Biochemist: The target is the flagellar secretion chaperone FliS from Litorivicinus lipolyticus.

Its sequence is: MTQTNDSGVAHVTGTLAAKAYSNVNVSSQSGASKSRLILMLLDGALARMGAGEAAIQRKDFEAKATNLTRAMDITLALKASLDMESGGKLARNLKNVYDFVERTLLLVIARNDLEKLAQCRLHLNTIREGWVTVVDSELNPG

The starting minibinder is: DEEESEELLEEIFKVFDEDDPEYVEAFKFIYKELMESLDPEARKEVVKYVRALAEFRERTSDPEEFRRKMFEVFRKLVKLAAKKGPKE

Folding the sequences together gives this model.
Amino acid sequence: MTQTNDSGVAHVTGTLAAKAYSNVNVSSQSGASKSRLILMLLDGALARMGAGEAAIQRKDFEAKATNLTRAMDITLALKASLDMESGGKLARNLKNVYDFVERTLLLVIARNDLEKLAQCRLHLNTIREGWVTVVDSELNPG
Amino acid sequence: DEEESEELLEEIFKVFDEDDPEYVEAFKFIYKELMESLDPEARKEVVKYVRALAEFRERTSDPEEFRRKMFEVFRKLVKLAAKKGPKE
């Protein structure tokens, strides 16, 4: 074992991921894993935040609201998929991050605060990077 | 009614403003935008949400429970504002 504990995002096992998001209701497990679904949601939220940033910069406030509320909806779906009873500390930490992102997006929409939007993107991208590792582990178990 | 909901909004946030002033100001901004832009039927939904928040404040003594409920209502108001915005 040559792994480090503090940089162990790569060690989020399929079991921990399954417990943290056990509330994801997939009608079938044959099309995509829960980990890939979560990654797709994270990518979608980040893309919407990018579009929202661009909309704020060009003062397109209708596009801002559309994109950032969609990012907020995706963040809520990610939060709603967490299993707080069996997901343990990871689920609680993720809930805190999603709560922060949701609440901060409200300020971004109301005040066009690009610095706060960048904070939201940083947090979600950090989570996303961890999930890329989980998805890669499922495809390449070695 | 609309006048009552404005009075409830101000009363709801008298104490809360000291803890989360930027959220209170943002909430009030979104509320004002909605009441100025929505048609009368849609404005009833905003009034319903604000009244529900006021009732919740009277029933709870836990500041964190109220804070969570306020953010739930805030999110609903922002989503209503987004539906008004872009013409598809």

Structural biologist: All the structures and binding effects we discuss are computed predictions, and none has been measured.

Biochemist: The first step makes three changes in the binder: E25→L, A26→G and R67→E. What happens?

Structural biologist: In binder helix 2, E25 grazes target R111, and A26 grazes target L107, A110 and R111. In helix 4, R67 sits near the like charge of target R103. With all three changed, the modelled interface deteriorates sharply, so the starting design remains the running best. The variant has no reliable pose. Glycine may destabilize the helix, but no single change can be blamed.

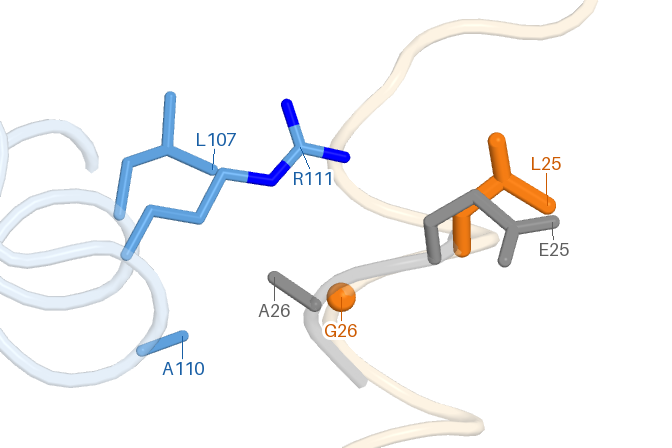
A26→G and E25→L, laid onto the earlier design's pose near target L107, A110 and R111, with old side chains gray, new ones orange and target residues blue. Here and below, any dashes link polar atoms that lie close in one sampled model; a bond that most other predictions lack is treated as absent in the text.

Biochemist: What about V78→W?

Structural biologist: V78, in binder helix 4, rests against target L106 and I109. The change is predicted to be very damaging and is dropped. No convincing bound arrangement emerges, perhaps because an indole is too bulky for a hydrophobic site that accommodates valine.

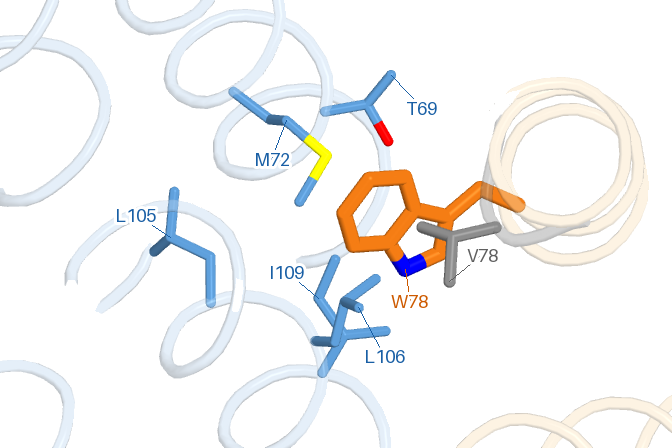
V78→W with target T69, M72, L105, L106 and I109.

Biochemist: How does F71→Y fare in the same helix?

Structural biologist: Binder F71 lies against target R103. The variant is predicted to bind more weakly, so phenylalanine stays. The new contacts are uncertain, but the added hydroxyl may need room or a hydrogen-bond partner that this site does not offer.

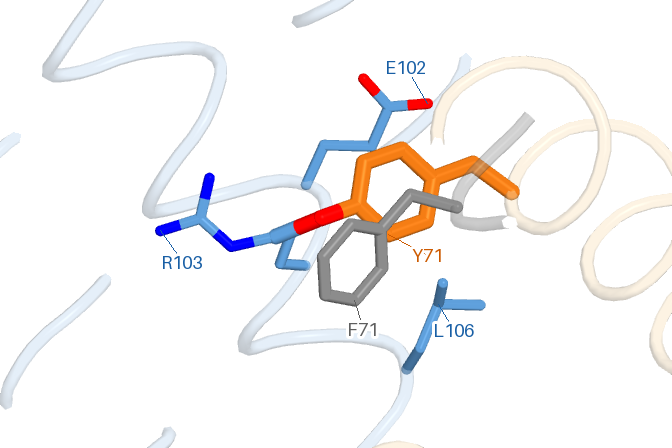
F71→Y beside target E102, R103 and L106.

Biochemist: And P21→K, in binder helix 2?

Structural biologist: P21 has no consistent contact with the target. The modelled interface improves, and this becomes the running best. K21 makes no lasting contact either, but binder E25 gains a salt bridge with target R111. The effect may be indirect: replacing proline frees the backbone and could adjust how the helix presents its side chains.

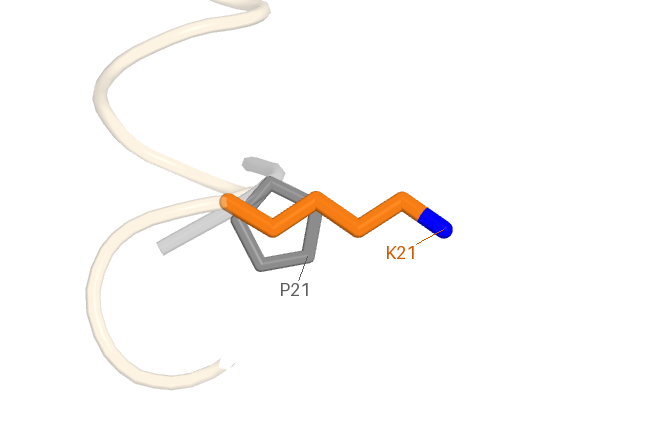
P21→K, with no target residue close enough to be drawn.

Biochemist: With K21 in place, what does K87→L do?

Structural biologist: K87 sits in the binder's C-terminal loop, without a steady partner on the target. Leucine is predicted to be advantageous and is carried forward. It settles against target I109, probably extending the hydrophobic contact that binder V78 makes with the same residue.

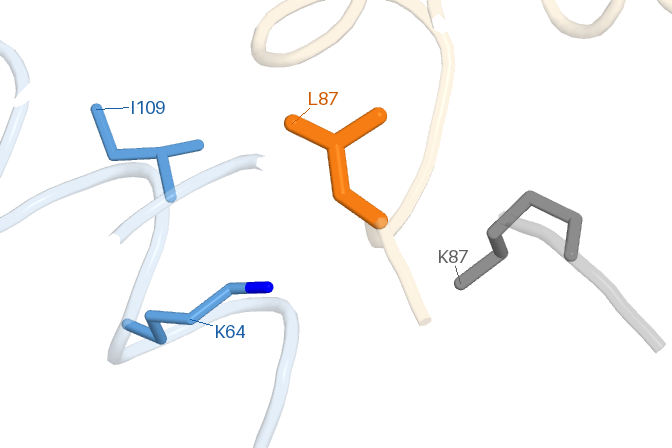
K87→L near target K64 and I109, with the old binder laid onto the new pose.

Biochemist: What happens next door with E88→N?

Structural biologist: Binder E88 makes backbone hydrogen bonds with target K64 and N112. The change is predicted to be tolerated, with about the same result as the running best, so it is not adopted. N88 leans on target F61 in place of those bonds, and the gain and loss may roughly cancel.

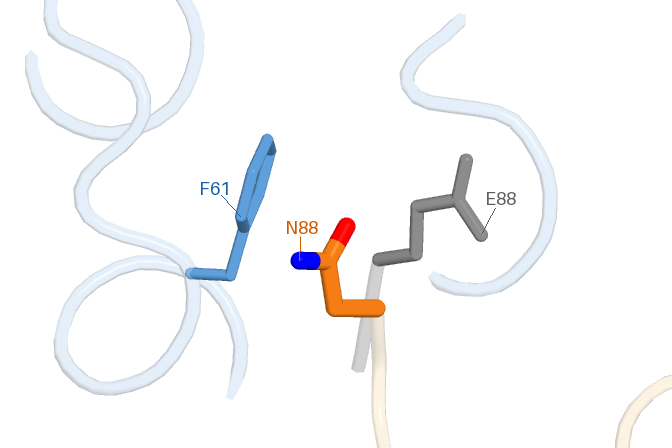
E88→N next to target F61.

Biochemist: Back in binder helix 2, what comes of Y23→I?

Structural biologist: Y23 presses against target R103 and L107. The variant is predicted to bind much more weakly and is set aside. It cannot be placed on the target with confidence. A short, branched isoleucine probably cannot cover the surface that the flat aromatic ring spans.

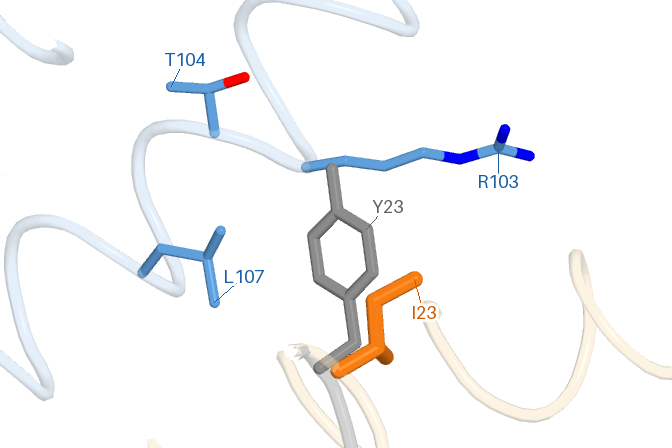
Y23→I, laid onto the earlier design's pose beside target R103, T104 and L107.

Biochemist: How does L87→V compare with the running best?

Structural biologist: L87 gives the binder's loop its contact with target I109. With valine the modelled interface deteriorates, so leucine is kept. V87 holds no steady contact, which suggests that being hydrophobic is not enough here: the side chain also needs leucine's reach.

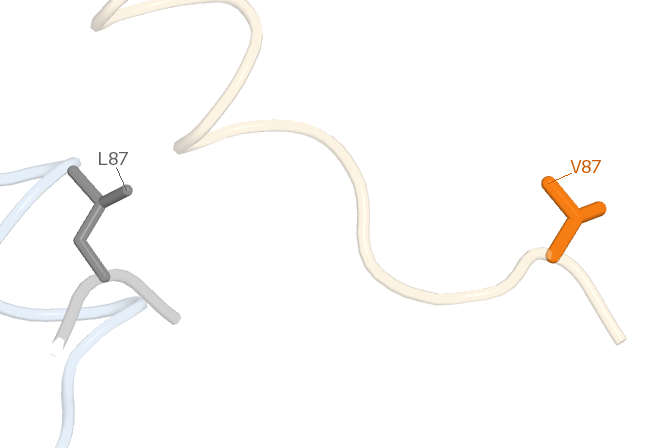
L87→V, with the old binder laid onto the new pose and no target residue near enough to be drawn.

Biochemist: What is the prediction for V78→F?

Structural biologist: Binder V78 still nestles against target L106 and I109. Phenylalanine is predicted to be severely damaging, and valine stays. As with tryptophan, there is no dependable pose. Both results point to a space too tight for an aromatic ring.

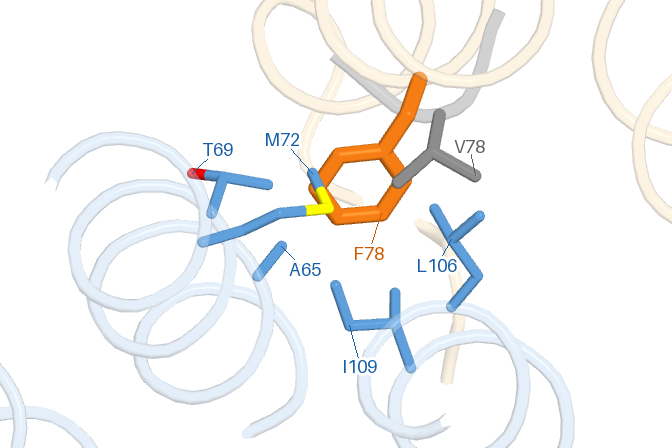
V78→F, laid onto the earlier design's pose among target A65, T69, M72, L106 and I109.

Biochemist: The next step combines Y23→I, F29→E and E88→Q. How does that go?

Structural biologist: Binder Y23 covers target R103 and L107, F29 in helix 2 only brushes target A110, and E88 has its backbone hydrogen bonds with target K64 and N112. The modelled interface deteriorates greatly, and none of the changes is kept. The new contacts cannot be assigned. Y23→I was already very damaging alone and could account for this, so we learn little about the other two.

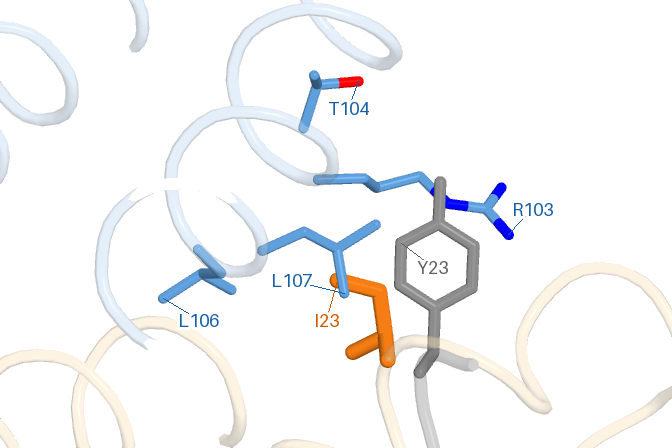
Y23→I with target R103, T104, L106 and L107.

Biochemist: And R67→Q, K79→Y and L87→Y together?

Structural biologist: In binder helix 4, R67 is near the positive charge of target R103, and K79 forms a salt bridge with target D73. In the loop, L87 meets target I109. This combination is predicted to bind more weakly, so the running best stands.

Q67 just skims target R103. Y79 lies against target T69, M72 and D73, with hydrogen bonds to D73 and the T69 backbone, and binder R75 gains contact with target L106. Y87, however, only grazes target K64 and I109. Losing the leucine contact may outweigh the gains, which would agree with L87→V, though the three effects cannot be separated.

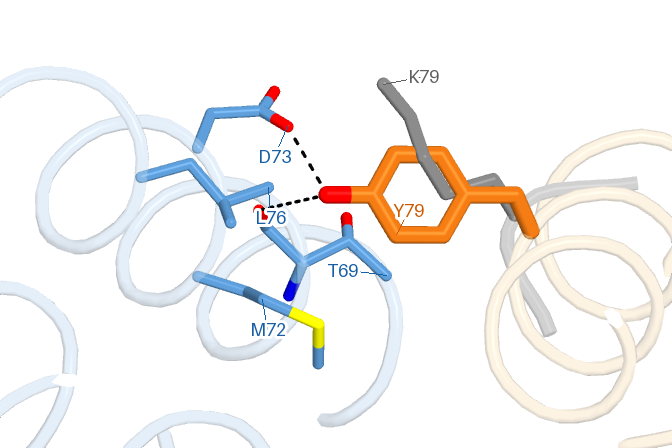
K79→Y with target T69, M72, D73 and L76.

Biochemist: What does F74→I do?

Structural biologist: F74, in binder helix 4, sits against target L106. The change is predicted to be highly damaging and is discarded. No trustworthy pose remains to inspect. Isoleucine is also hydrophobic, so the ring's size and shape probably matter, either for reaching the target or for supporting the binder's fold.

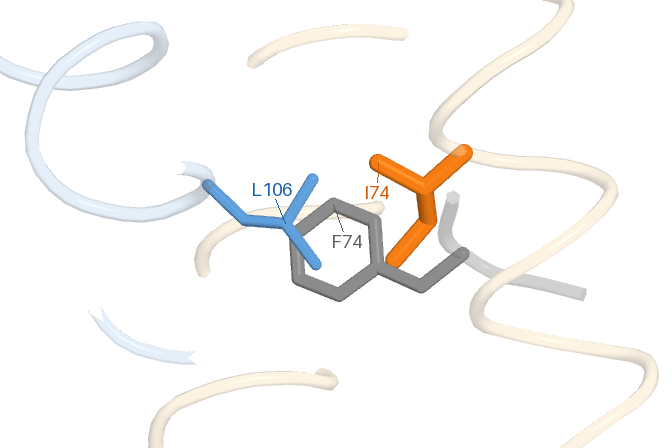
F74→I beside target L106.

Biochemist: How about P86→L in the binder's loop?

Structural biologist: P86 rests on target F61 and E62. The leucine variant is predicted to bind more tightly and becomes the running best, now carrying K21, L86 and L87. L86 has no persistent target contact, so the contacts do not explain the gain.

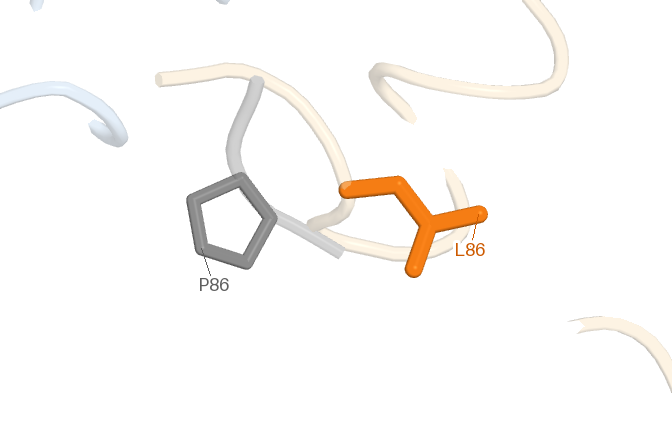
P86→L, with the old binder laid onto the new pose and no target residue within drawing distance.

Biochemist: What does V78→F give in this new background?

Structural biologist: Binder V78 has the same partners, target L106 and I109. Again the modelled interface deteriorates sharply, and the change is rejected. The binder's placement is unresolved, consistent with crowding that the altered loop does not relieve.

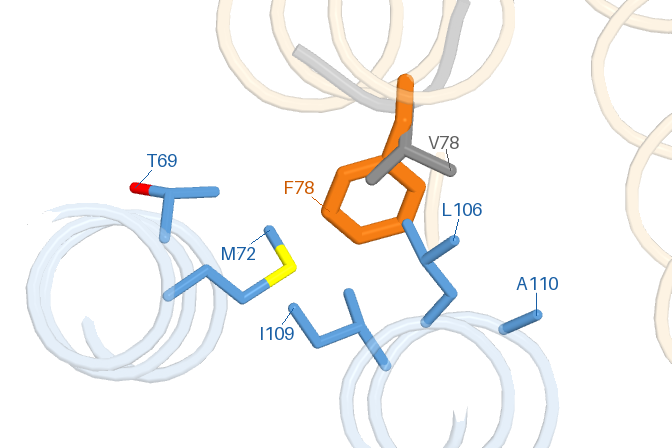
V78→F among target T69, M72, L106, I109 and A110.

Biochemist: And Y23→I on the same running best?

Structural biologist: Binder Y23 still spans target R103 and L107. Isoleucine is once more predicted to be very damaging, so tyrosine stays. Every variant containing this change lacks a credible pose, which strengthens the inference that the ring's broad contact is needed.

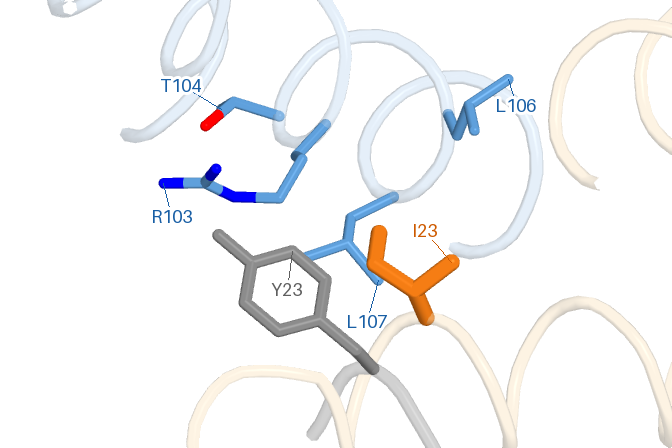
Y23→I near target R103, T104, L106 and L107.

Biochemist: What is the effect of E22→D?

Structural biologist: E22, in binder helix 2, lies against target L107 and forms a salt bridge with target K116, while sitting near the like charge of target D113. The variant is predicted to bind far more weakly and is not kept. D22 retains the L107 contact and makes a salt bridge and a backbone hydrogen bond with target R111, but the K116 bridge is gone. Aspartate is one methylene shorter, so it may supply the charge without the necessary reach.

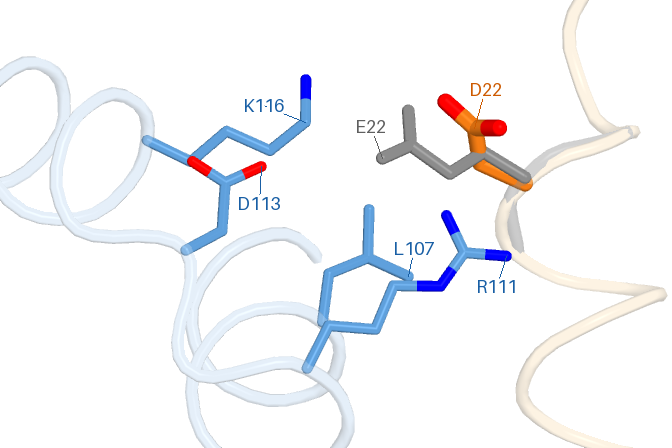
E22→D with target L107, R111, D113 and K116.

Biochemist: Where does F71→W lead?

Structural biologist: Binder F71 leans on target R103. With tryptophan the modelled interface deteriorates greatly, leaving the running best unchanged. W71 still lies against R103, so the contacts alone do not account for the loss. Taken with the tyrosine result, it suggests a site that disfavors rings larger or more polar than phenylalanine's.

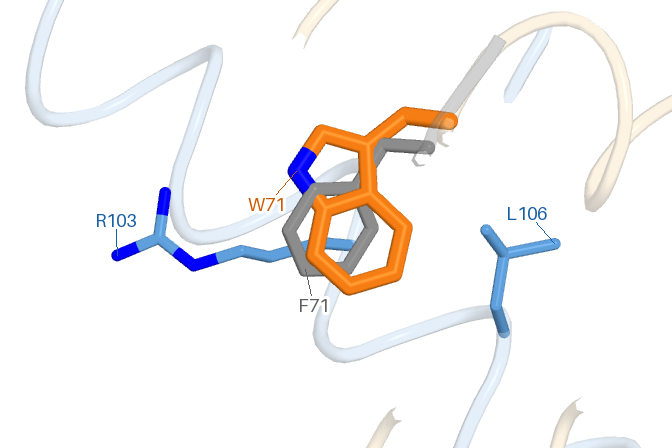
F71→W beside target R103 and L106.

Biochemist: What about R75→I, a turn further along binder helix 4?

Structural biologist: R75 stretches over target M72 and L76 and forms a salt bridge with target E102. The change is predicted to be severely damaging and is dropped. No clear binding arrangement is found. Isoleucine cannot make the salt bridge and is probably too short to cover the same surface.

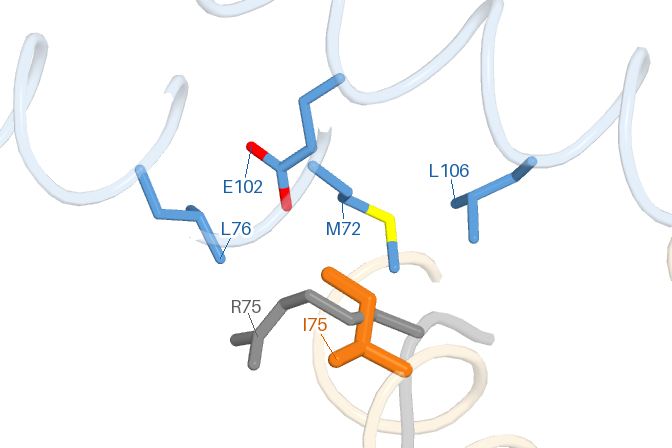
R75→I, laid onto the earlier design's pose near target M72, L76, E102 and L106.

Biochemist: And the combination of R67→K, R75→Y and E88→R?

Structural biologist: Binder R67 is close to the like charge of target R103, and R75 contacts target M72 and L76 and pairs with E102. Binder E88 now rests on target F61, alongside its backbone hydrogen bonds with target K64 and N112. The modelled interface improves, and all three changes enter the running best.

K67 has no regular target contact, which may ease repulsion. Y75 lies across target T69, M72, L76 and L106, and hydrogen-bonds to target D73 and the T69 backbone. R88 keeps the contacts that E88 had. Elsewhere, binder F71 gains contact with target L106, while binder K79 loses its salt bridge with D73. Tyrosine's broad ring and polar tip may make up for the lost E102 bridge in a way isoleucine could not, but no variant isolates its contribution.

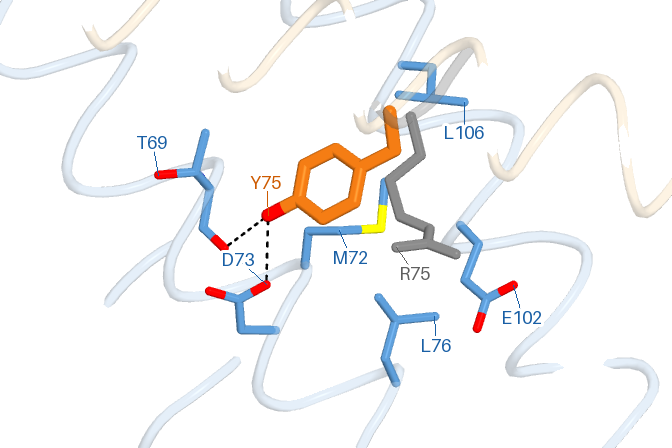
R75→Y with target T69, M72, D73, L76, E102 and L106.

Biochemist: Which design is best overall?

Structural biologist: The one from that step, carrying P21→K, R67→K, R75→Y, P86→L, K87→L and E88→R. It is predicted to bind much more tightly than the starting design, and its interface is modelled with confidence.

Its sequence is: DEEESEELLEEIFKVFDEDDKEYVEAFKFIYKELMESLDPEARKEVVKYVRALAEFRERTSDPEEFKRKMFEVFYKLVKLAAKKGLLR

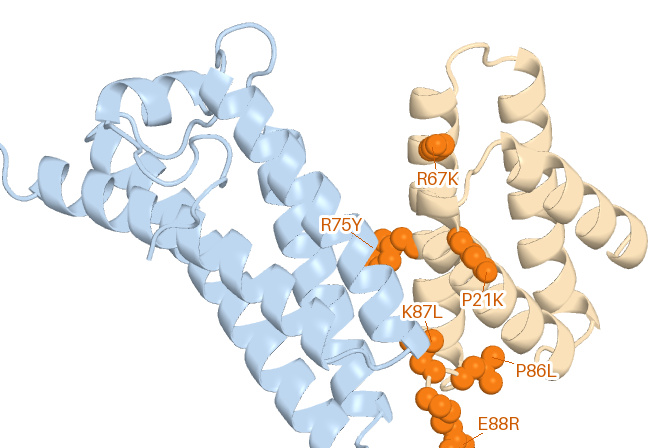
The whole final complex, with the target pale blue, the binder pale orange and the side chains that differ from the start as orange spheres.

Biochemist: So what does this target want from a binder?

Structural biologist: The predictions favor closely fitted side chains over target R103, L106, L107 and I109. On the binder, that means tyrosine at 23, phenylalanine at 71 and 74, and a compact valine at 78. Binder I30 also meets target A110, though it was never varied. Beside this core, they favor a glutamate at binder position 22, long enough to reach target K116, and a leucine at 87 to reach target I109.

Binder position 75 appears to suit a long or broad side chain with a polar end, able to cover target M72 and L76 and meet a nearby acidic residue. Arginine does this, as does tyrosine, which is favored in company with K67 and R88. Position 88 hydrogen-bonds through backbone and seems more permissive. Replacing the binder's prolines with lysine at 21 and leucine at 86 is also favored, although neither new residue has a steady hold on the target.

The predictions argue against aromatic bulk at binder position 78, tyrosine or tryptophan at 71, isoleucine at 23, 74 or 75, and shorter side chains at 22 or 87. At this modelled interface, keeping a residue's charge or hydrophobic character is not enough unless its length and shape also fit.